# Side-chain chemistry at an antibody interface with POX18

The site considered here, on the oleate-induced peroxisomal protein POX18 of Candida maltosa, poses a problem of mixed chemistry. Its helices and loops place methionine and alanine beside lysine, glutamate and asparagine, so a binder must cover nonpolar surface without stranding polar groups. All structures and binding changes described are a computational model's predictions, not experimental observations.

Target sequence: SVEVDGFNASPLFKELHEGLADKSKAEEAVKAVNAVIVITLKNKEGKEQSWVLDLKKAGTLAKVDGAAPKGDVQLILKDVDFVKLANNKVNGQKLFMNGKLKVKGNMMKATAIESVFKKLDPRPKL

Starting antibody Fv: VH: QITLKESGPTLVKPTQTLTLTCTFSGFPLTTSIVAVSWIRQPPGKALEWLALIFGNDRKFNNPSLKSRLTVTKDTSKNQVVLTMTNMDPVDTATYYCARYENPKSLDYWGQGTLVTVSS VL: DIQMTQSPSSLSTSVGDRVTITCRASQGISDSLAWYQQKPGKAPKLLIYEATTLQSGVASRFSGSGSGTDFTFTISSLQPEDVATYFCQQQYNVPLTFGQGTKLEIK

In silico complex, binder last:
């Protein structure tokens, strides 16, 4: 399971994981991004958790048990800010400029993530 | 068919502000995976990247020129606009706009427009 | 900034010959490298992206290899229409940066 207790992002990761089970959507996402993306979130209790979004080969999402791999891109931010980003309540550039989003690795590939989330998350936007 | 075309003045005086427009067609500029970029090439010299703007309005400017550069878009007109302040004769170059698409980089280019900066 | 060092700066060879051009990045860029062809008076044309992937519509005699810091562009059998200047460009981070180019001529 990609869900982790204490993280508000868990329902989103469930939706992304289920969206990627559609082979057509997974292939489209891989073609658009061609990168391994590590998402590292910190919740309000200070717990850190990482997920690996493999959009280079497999087209899969998995939670990380143990040390997070480096990936091509690592996104580091608070759990609540990630949920806002995924729900279009804030954009990634604003979070980056405010220091709330740290991006390590391939910056050009990091820009594609927002479009992938929009395609894979079927939930209505407010 | 994807096309891009640069328009604007071909002669500017030192200290003036250059405004170039890229009019594009054949693709939407609406997502975070597609951008329009500006690149210049002084005569006989290497290409120099200037700026790019993604469809979700994320912008990047070359740090060596960032105080001089502004890039904006008008998606209703399929246009991207570059403004470059305080022009100098060393800025004489052919200016290109090009589409940036992840993961392909700069896959389609305009024909370019020569801008000469001279007293 | 990531500097791209390209060699040779110019090359003169014969139709049918194998052509090799190299590009070195000042830091690791994984496979995030593109190759362009530019003919006199024309805009660059993308040939290869992500180090090895041929752009649609590009002849199969063009190829790319490498990862990390060292990259190679190859024309397997030079044709007359391949006379041009060739550039590498890293697509890893901003500012996007280009090699200085290799001018390819036919003897």
């Amino acid at each position: 399971s990609v869900e982790v207790d204490g993280f508000n992002a868990s329902p989103l990761f469930k939706e992304l994981h289920e969206g990627l089970a559609d082979k057509s959507k997974a292939e489209e996402a891989v073609k658009a991004v061609n990168a391994v993306i590590v998402i590292t979130l910190k919740n309000k209790e200070g717990k850190e958790q990482s997920w690996v979004l493999d959009l280079k080969k497999a087209g899969t999402l998995a939670k990380v048990d143990g040390a997070a791999p480096k990936g091509d891109v690592q996104l580091i931010l608070k759990d609540v800010d990630f949920v806002k980003l995924a729900n279009n309540k804030v954009n990634g550039q604003k979070l980056f400029m405010n220091g709330k989003l740290k991006v390590k690795g391939n910056m050009m590939k990091a820009t594609a993530i927002e479009s992938v989330f929009k395609k894979l998350d079927p939930r209505p936007k407010l | 068919q994807i096309t891009l075309k640069e328009s604007g003045p071909t002669l500017v005086k030192p200290t003036q502000t250059l405004t170039l427009t890229c009019t594009f067609s054949g693709f939407p500029l609406t997502t975070s995976i597609v951008a329009v970029s500006w690149i210049r090439q002084p005569p006989g010299k290497a290409l120099e990247w200037l700026a790019l703007i993604f469809g979700n309005d994320r912008k990047f400017n070359n740090p060596s020129l960032k105080s001089r550069l502004t890039v904006t878009k008008d998606t209703s007109k399929n246009q991207v606009v570059l403004t470059m302040t305080n022009m100098d004769p060393v800025d004489t170059a052919t200016y290109y706009c090009a589409r940036y698409e992840n993961p392909k980089s700069l896959d389609y280019w305009g024909q370019g427009t020569l801008v000469t900066v001279s007293s | 900034d990531i500097q791209m060092t390209q060699s040779p700066s110019s090359l003169s060879t014969s139709v049918g010959d194998r052509v090799t051009i190299t590009c070195r990045a000042s830091q690791g860029i994984s496979d995030s490298l593109a190759w362009y062809q530019q003919k006199p008076g024309k805009a660059p044309k993308l040939l290869i992206y992500e180090a090895t992937t041929l752009q649609s519509g590009v002849a199969s005699r063009f190829s790319g290899s490498g990862s990390g810091t060292d990259f190679t562009f190859t024309i397997s059998s030079l044709q007359p229409e391949d006379v041009a200047t060739y550039f590498c460009q890293q697509q890893y981070n901003v500012p996007l940066t280009f090699g200085q180019g290799t001018k390819l001529e036919i003897k």

Binder residues are labelled HC (heavy chain) or LC (light chain), and unlabelled residues belong to the target. Numbering is sequential along each chain. Every round modifies the best design so far.

## The third loops and HC CDR2

Round 1 makes LC N93V in CDR3, where the asparagine only grazes G105, M107 and M108. The variant ranks far worse and is discarded. The model finds no reliable pose for it, and such light original contacts do not explain the loss.

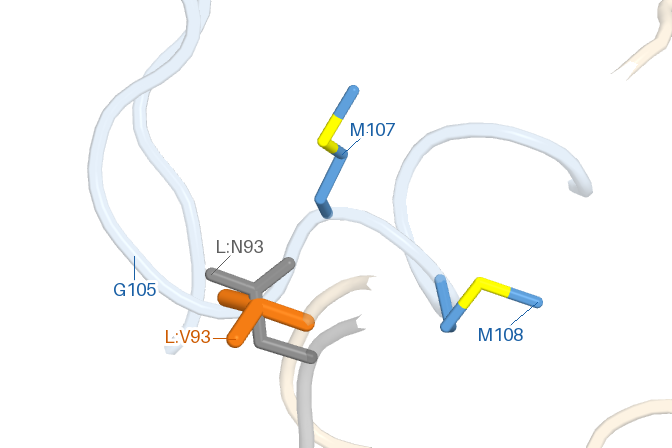
LC N93V beside G105, M107 and M108, with the old side chain gray, the new one orange and target residues blue. Here and below, any dashes link polar atoms that lie close in one sampled model; the description keeps to bonds found in a majority of the models.

Round 2 tests HC N102Y in CDR3, replacing an asparagine that hydrogen-bonds to T111 and the M108 backbone and rests against A112. The substitution is predicted to diminish binding and is dropped. Tyrosine bonds to K109 and the V33 backbone, but HC S32 loses hydrogen bonds to T111 and S115. The ring may be accommodated at the expense of neighbouring CDR1.

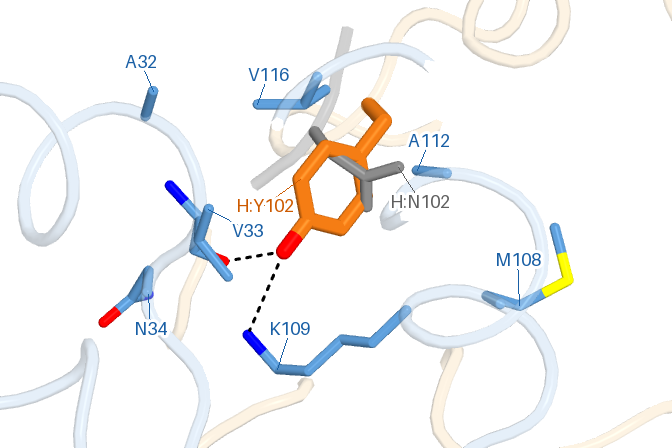
HC N102Y among V33, M108, K109 and A112.

Round 3 combines HC R58Y+E101H+P103T. The CDR2 arginine lies against Q93 and T111, while in CDR3 the glutamate has no stable partner and the proline touches A32 and N34. The combination ranks better and is carried forward. HC Y58 covers G92, Q93, T111 and E114, hydrogen-bonding to E114 and the G92 backbone. HC H101 brushes A32, and HC T103 bonds to K109 and the V33 backbone. Tyrosine's mix of ring and hydroxyl plausibly suits this polar patch, although the round cannot apportion credit.

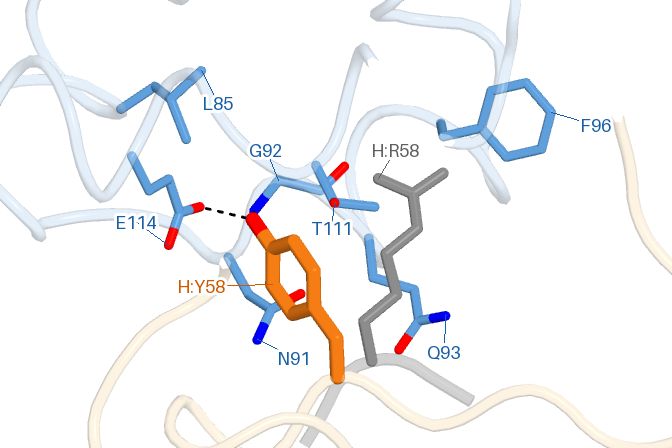
HC R58Y with G92, Q93, T111 and E114.

Round 4 introduces LC Q91T, shortening a CDR3 residue in marginal contact with N106 and M108. It ranks slightly better and is kept. Threonine is equally peripheral, but LC L96 replaces LC V94 against M108, suggesting a small resettling of the loop.

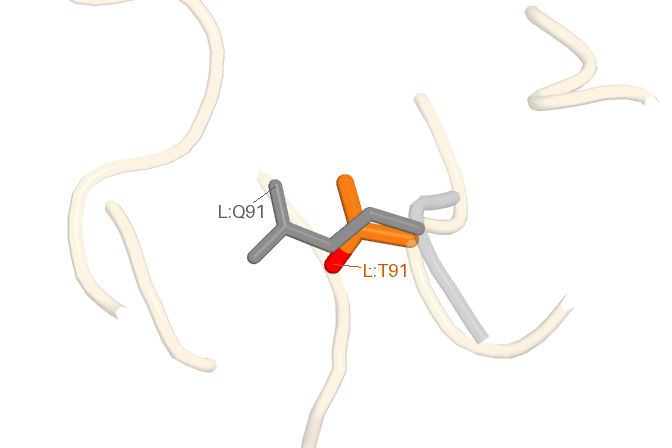
LC Q91T, with no target residue near enough to be drawn.

## Contacts around the target helices

Round 5 joins HC I33L+T103P with LC D31E. Beforehand, HC I33 in CDR1 touches A32, A112 and S115, HC T103 rests on V33, and LC D31 forms a salt bridge with K56. The set is predicted to be severely damaging and is rejected. The antibody adopts another pose, with HC L33 on M107, M108 and T111, HC P103 disengaged and LC E31 paired with target K102. No single substitution can be blamed for this rearrangement.

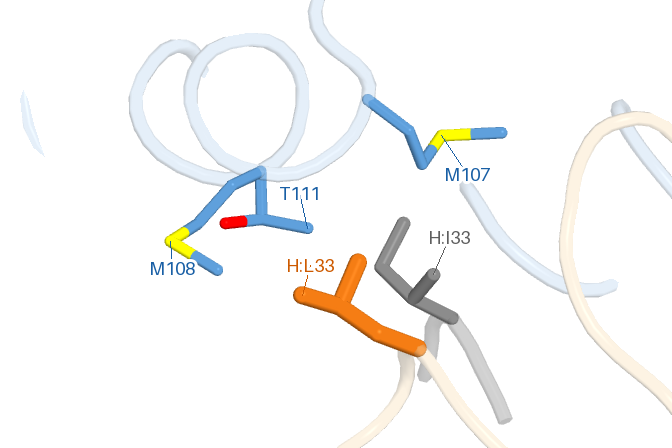
HC I33L near M107, M108 and T111, with the old binder laid onto the new pose.

In round 6, HC Y58S replaces the tyrosine spanning G92, Q93, T111 and E114. By the model, this variant is far less likely to bind, so tyrosine stays. Serine touches only T111, the pose shifts, and HC S32 loses hydrogen bonds. A hydroxyl alone appears insufficient without the ring's reach and packing surface.

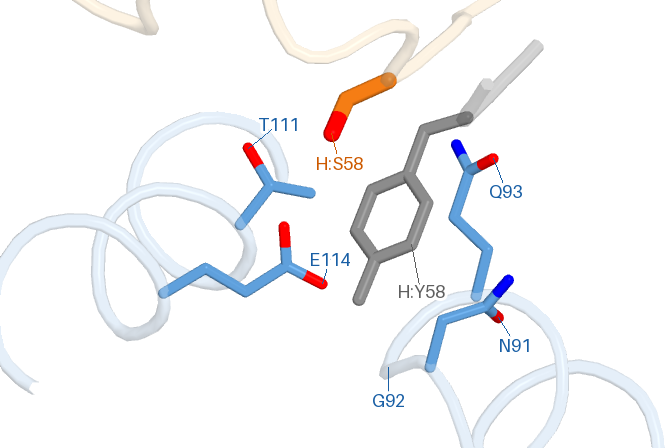
HC Y58S facing G92, Q93, T111 and E114.

Round 7 applies HC T103I to the threonine resting on V33. The ranking hardly moves, and threonine is retained. Isoleucine spreads across A32, V33 and N34, but HC S32 loses bonds to S115, possibly cancelling the extra packing.

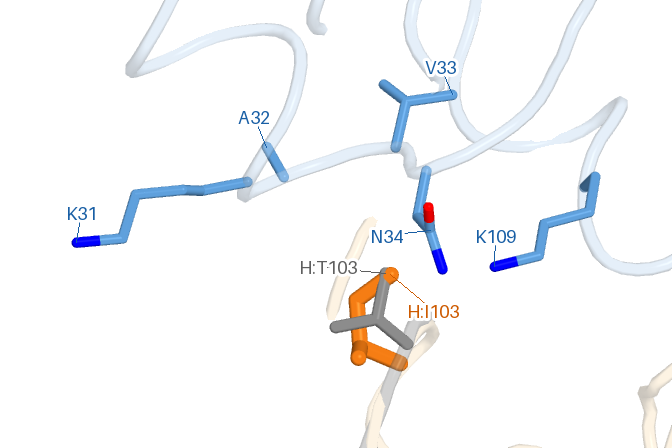
HC T103I alongside A32, V33, N34 and K109.

Round 8 combines HC Y58L+T103S with LC Y92N. HC Y58 bridges G92 and E114, HC T103 touches V33, and LC Y92 lies on G105 and N106 while bonding backbone to backbone with M107 and M108. The result ranks worse and is set aside. Leucine keeps contact with Q93 and T111 but lacks tyrosine's hydrogen bonds, and serine bonds to the K31 backbone. LC N92 preserves the backbone pairing but leaves G105. Losing either ring could contribute, though their effects are not separated.

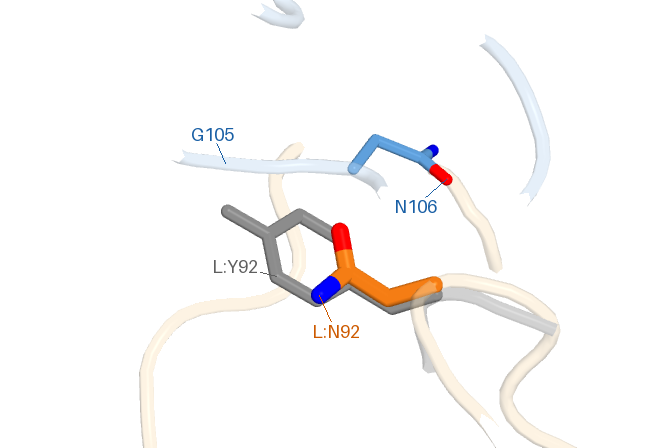
LC Y92N next to G105 and N106.

Round 9 makes HC Y100V, at a CDR3 tyrosine that sits against M108. This is predicted to be damaging and is not adopted. Valine makes no lasting target contact, and the pose changes. Aromatic rings pack well against methionine, and valine is probably too short to do that job here.

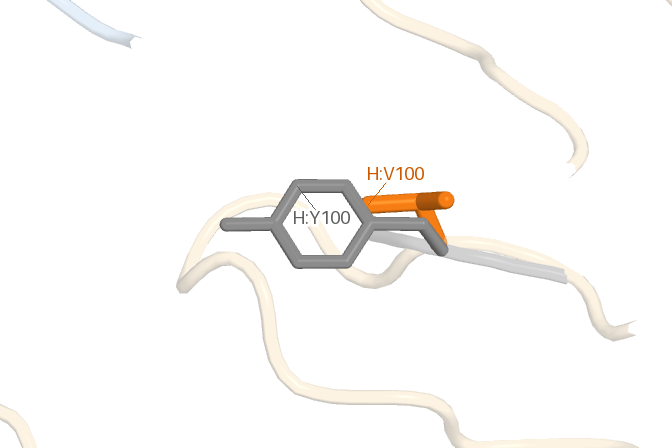
HC Y100V, with the old binder laid onto the new pose and no target residue close enough to show.

## The flanks of the interface

Round 10 tests LC D31S, at the CDR1 aspartate paired with K56. The substitution is predicted to be tolerated, with no clear gain, so aspartate remains. Serine has no steady partner, while HC T103 gains bonds to the K31 and A32 backbones. The salt bridge may be worth little, as is common when water competes for charged groups.

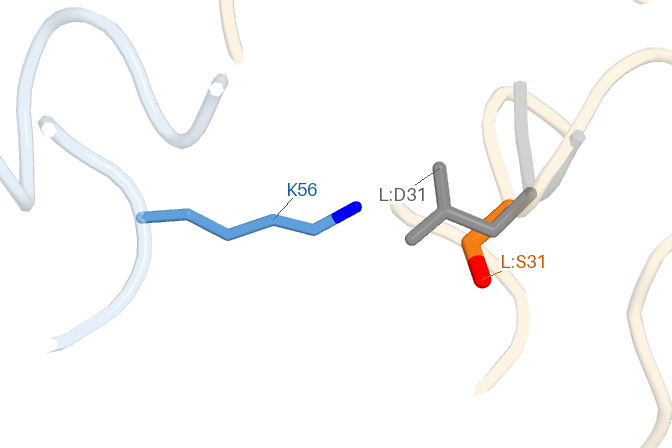
LC D31S opposite K56.

Round 11 brings together HC D57Q+K59H and LC Y92W. HC D57 skims Q93, HC K59 bonds to it through its own backbone, and LC Y92 covers G105 and N106 while pairing with the M107 and M108 backbones. The model judges the variant less likely to bind, and it is dropped. All three replacements preserve these contacts. Elsewhere, gains accompany losses, including a bond from HC S32 to S115, so the contacts offer no clear explanation.

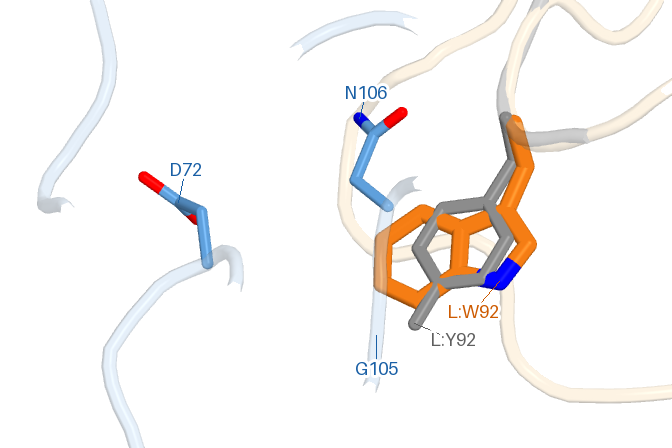
LC Y92W with D72, G105 and N106.

## HC CDR3 and CDR1 near A112

Round 12 tries HC N102Y in the current background, where the asparagine's backbone bonds to K109. It ranks worse and is discarded. Tyrosine contacts A32, V33, K109 and A112, bonding to the backbones of the first two, but HC S32 loses bonds to S115 and HC I33 leaves A112. As in round 2, the bulky ring seems to displace CDR1.

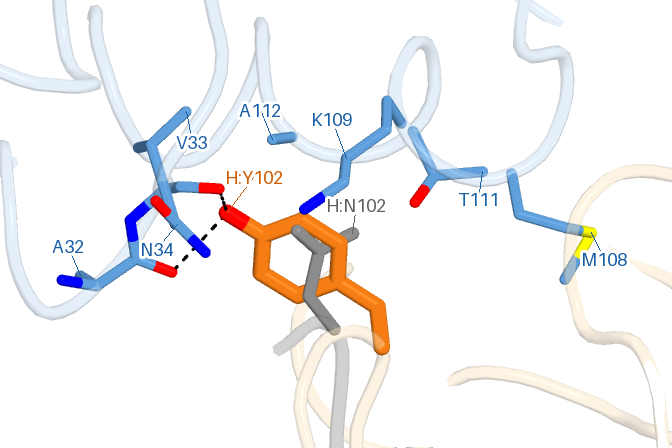
HC N102Y amid A32, V33, K109 and A112.

In round 13, HC T103V exchanges hydroxyl for methyl in the residue touching V33. Predicted binding is essentially unchanged, and threonine stays. Valine meets A32 and V33, HC N102 gains a bond to T111, and LC E50 loses its salt bridge with K109. Together with round 7, this suggests that the hydroxyl is dispensable among beta-branched residues.

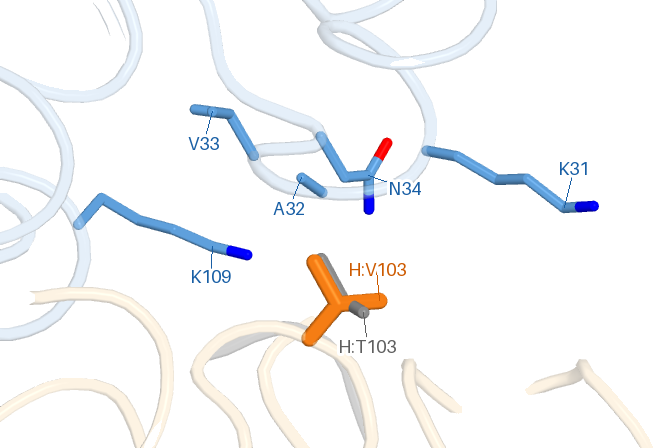
HC T103V beside A32, V33, N34 and K109.

Round 14 makes HC N102I, replacing the asparagine whose backbone bonds to K109. The substitution is predicted to boost binding and is carried forward. Isoleucine keeps that bond and adds packing against A112, while HC S32 keeps its hold on S115. A medium-sized aliphatic group probably complements alanine's methyl without the crowding inferred for tyrosine.

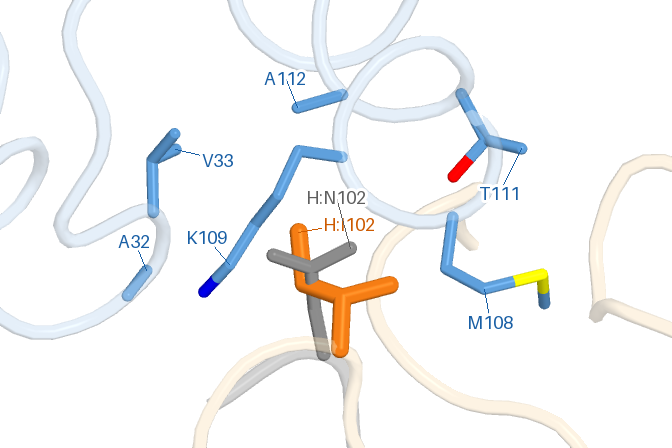
HC N102I near M108, K109, T111 and A112.

Round 15 combines HC I33L+V36I+D107H. The original isoleucine contacts A112 and S115, whereas the valine and aspartate have no consistent target partners. The variant ranks about the same and is not retained. Leucine keeps both contacts, and the other two positions remain unengaged. Leucine at HC position 33 therefore need not cause the rearrangement seen in round 5.

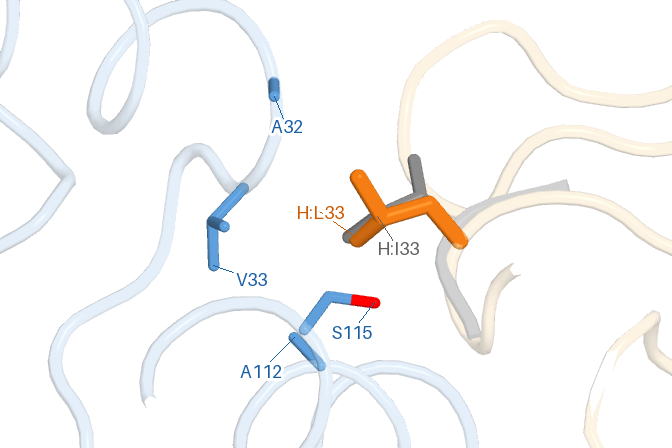
HC I33L with A32, V33, A112 and S115.

## The assembled interface

The best design overall comes from round 14. It carries HC R58Y+E101H+N102I+P103T and LC Q91T, has a confidently predicted interface, and ranks far better than the start.

Final sequence: VH: QITLKESGPTLVKPTQTLTLTCTFSGFPLTTSIVAVSWIRQPPGKALEWLALIFGNDYKFNNPSLKSRLTVTKDTSKNQVVLTMTNMDPVDTATYYCARYHITKSLDYWGQGTLVTVSS VL: DIQMTQSPSSLSTSVGDRVTITCRASQGISDSLAWYQQKPGKAPKLLIYEATTLQSGVASRFSGSGSGTDFTFTISSLQPEDVATYFCQQTYNVPLTFGQGTKLEIK

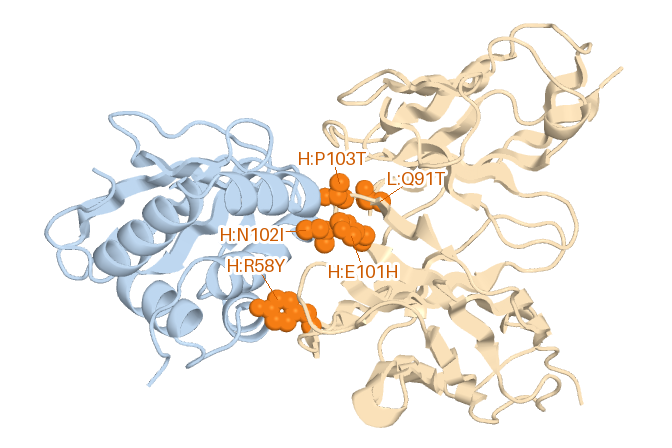
The final complex, with the target pale blue, the binder pale orange and side chains that differ from the start as orange spheres.

The predictions favor a binder that surrounds the helical stretch from M107 to S115. They prefer tyrosine at HC 58 to bridge G92 and E114, tyrosine at HC 100 against M108, and isoleucine at HC 102 against A112. Alongside these, HC S32 supplies hydrogen bonds to T111 and S115, and LC Y92 pairs with the M107 backbone. There is more freedom at HC 103, where threonine, valine and isoleucine rank alike, and at LC 31, where serine can replace the charge.

The predictions argue against small residues at HC 58 or HC 100, a bulky ring at HC 102, and valine in place of LC N93. Replacing LC Y92 also looks unfavorable, although it is tested only in combinations. Added contacts appear most useful when they leave the neighbouring loops seated on the target.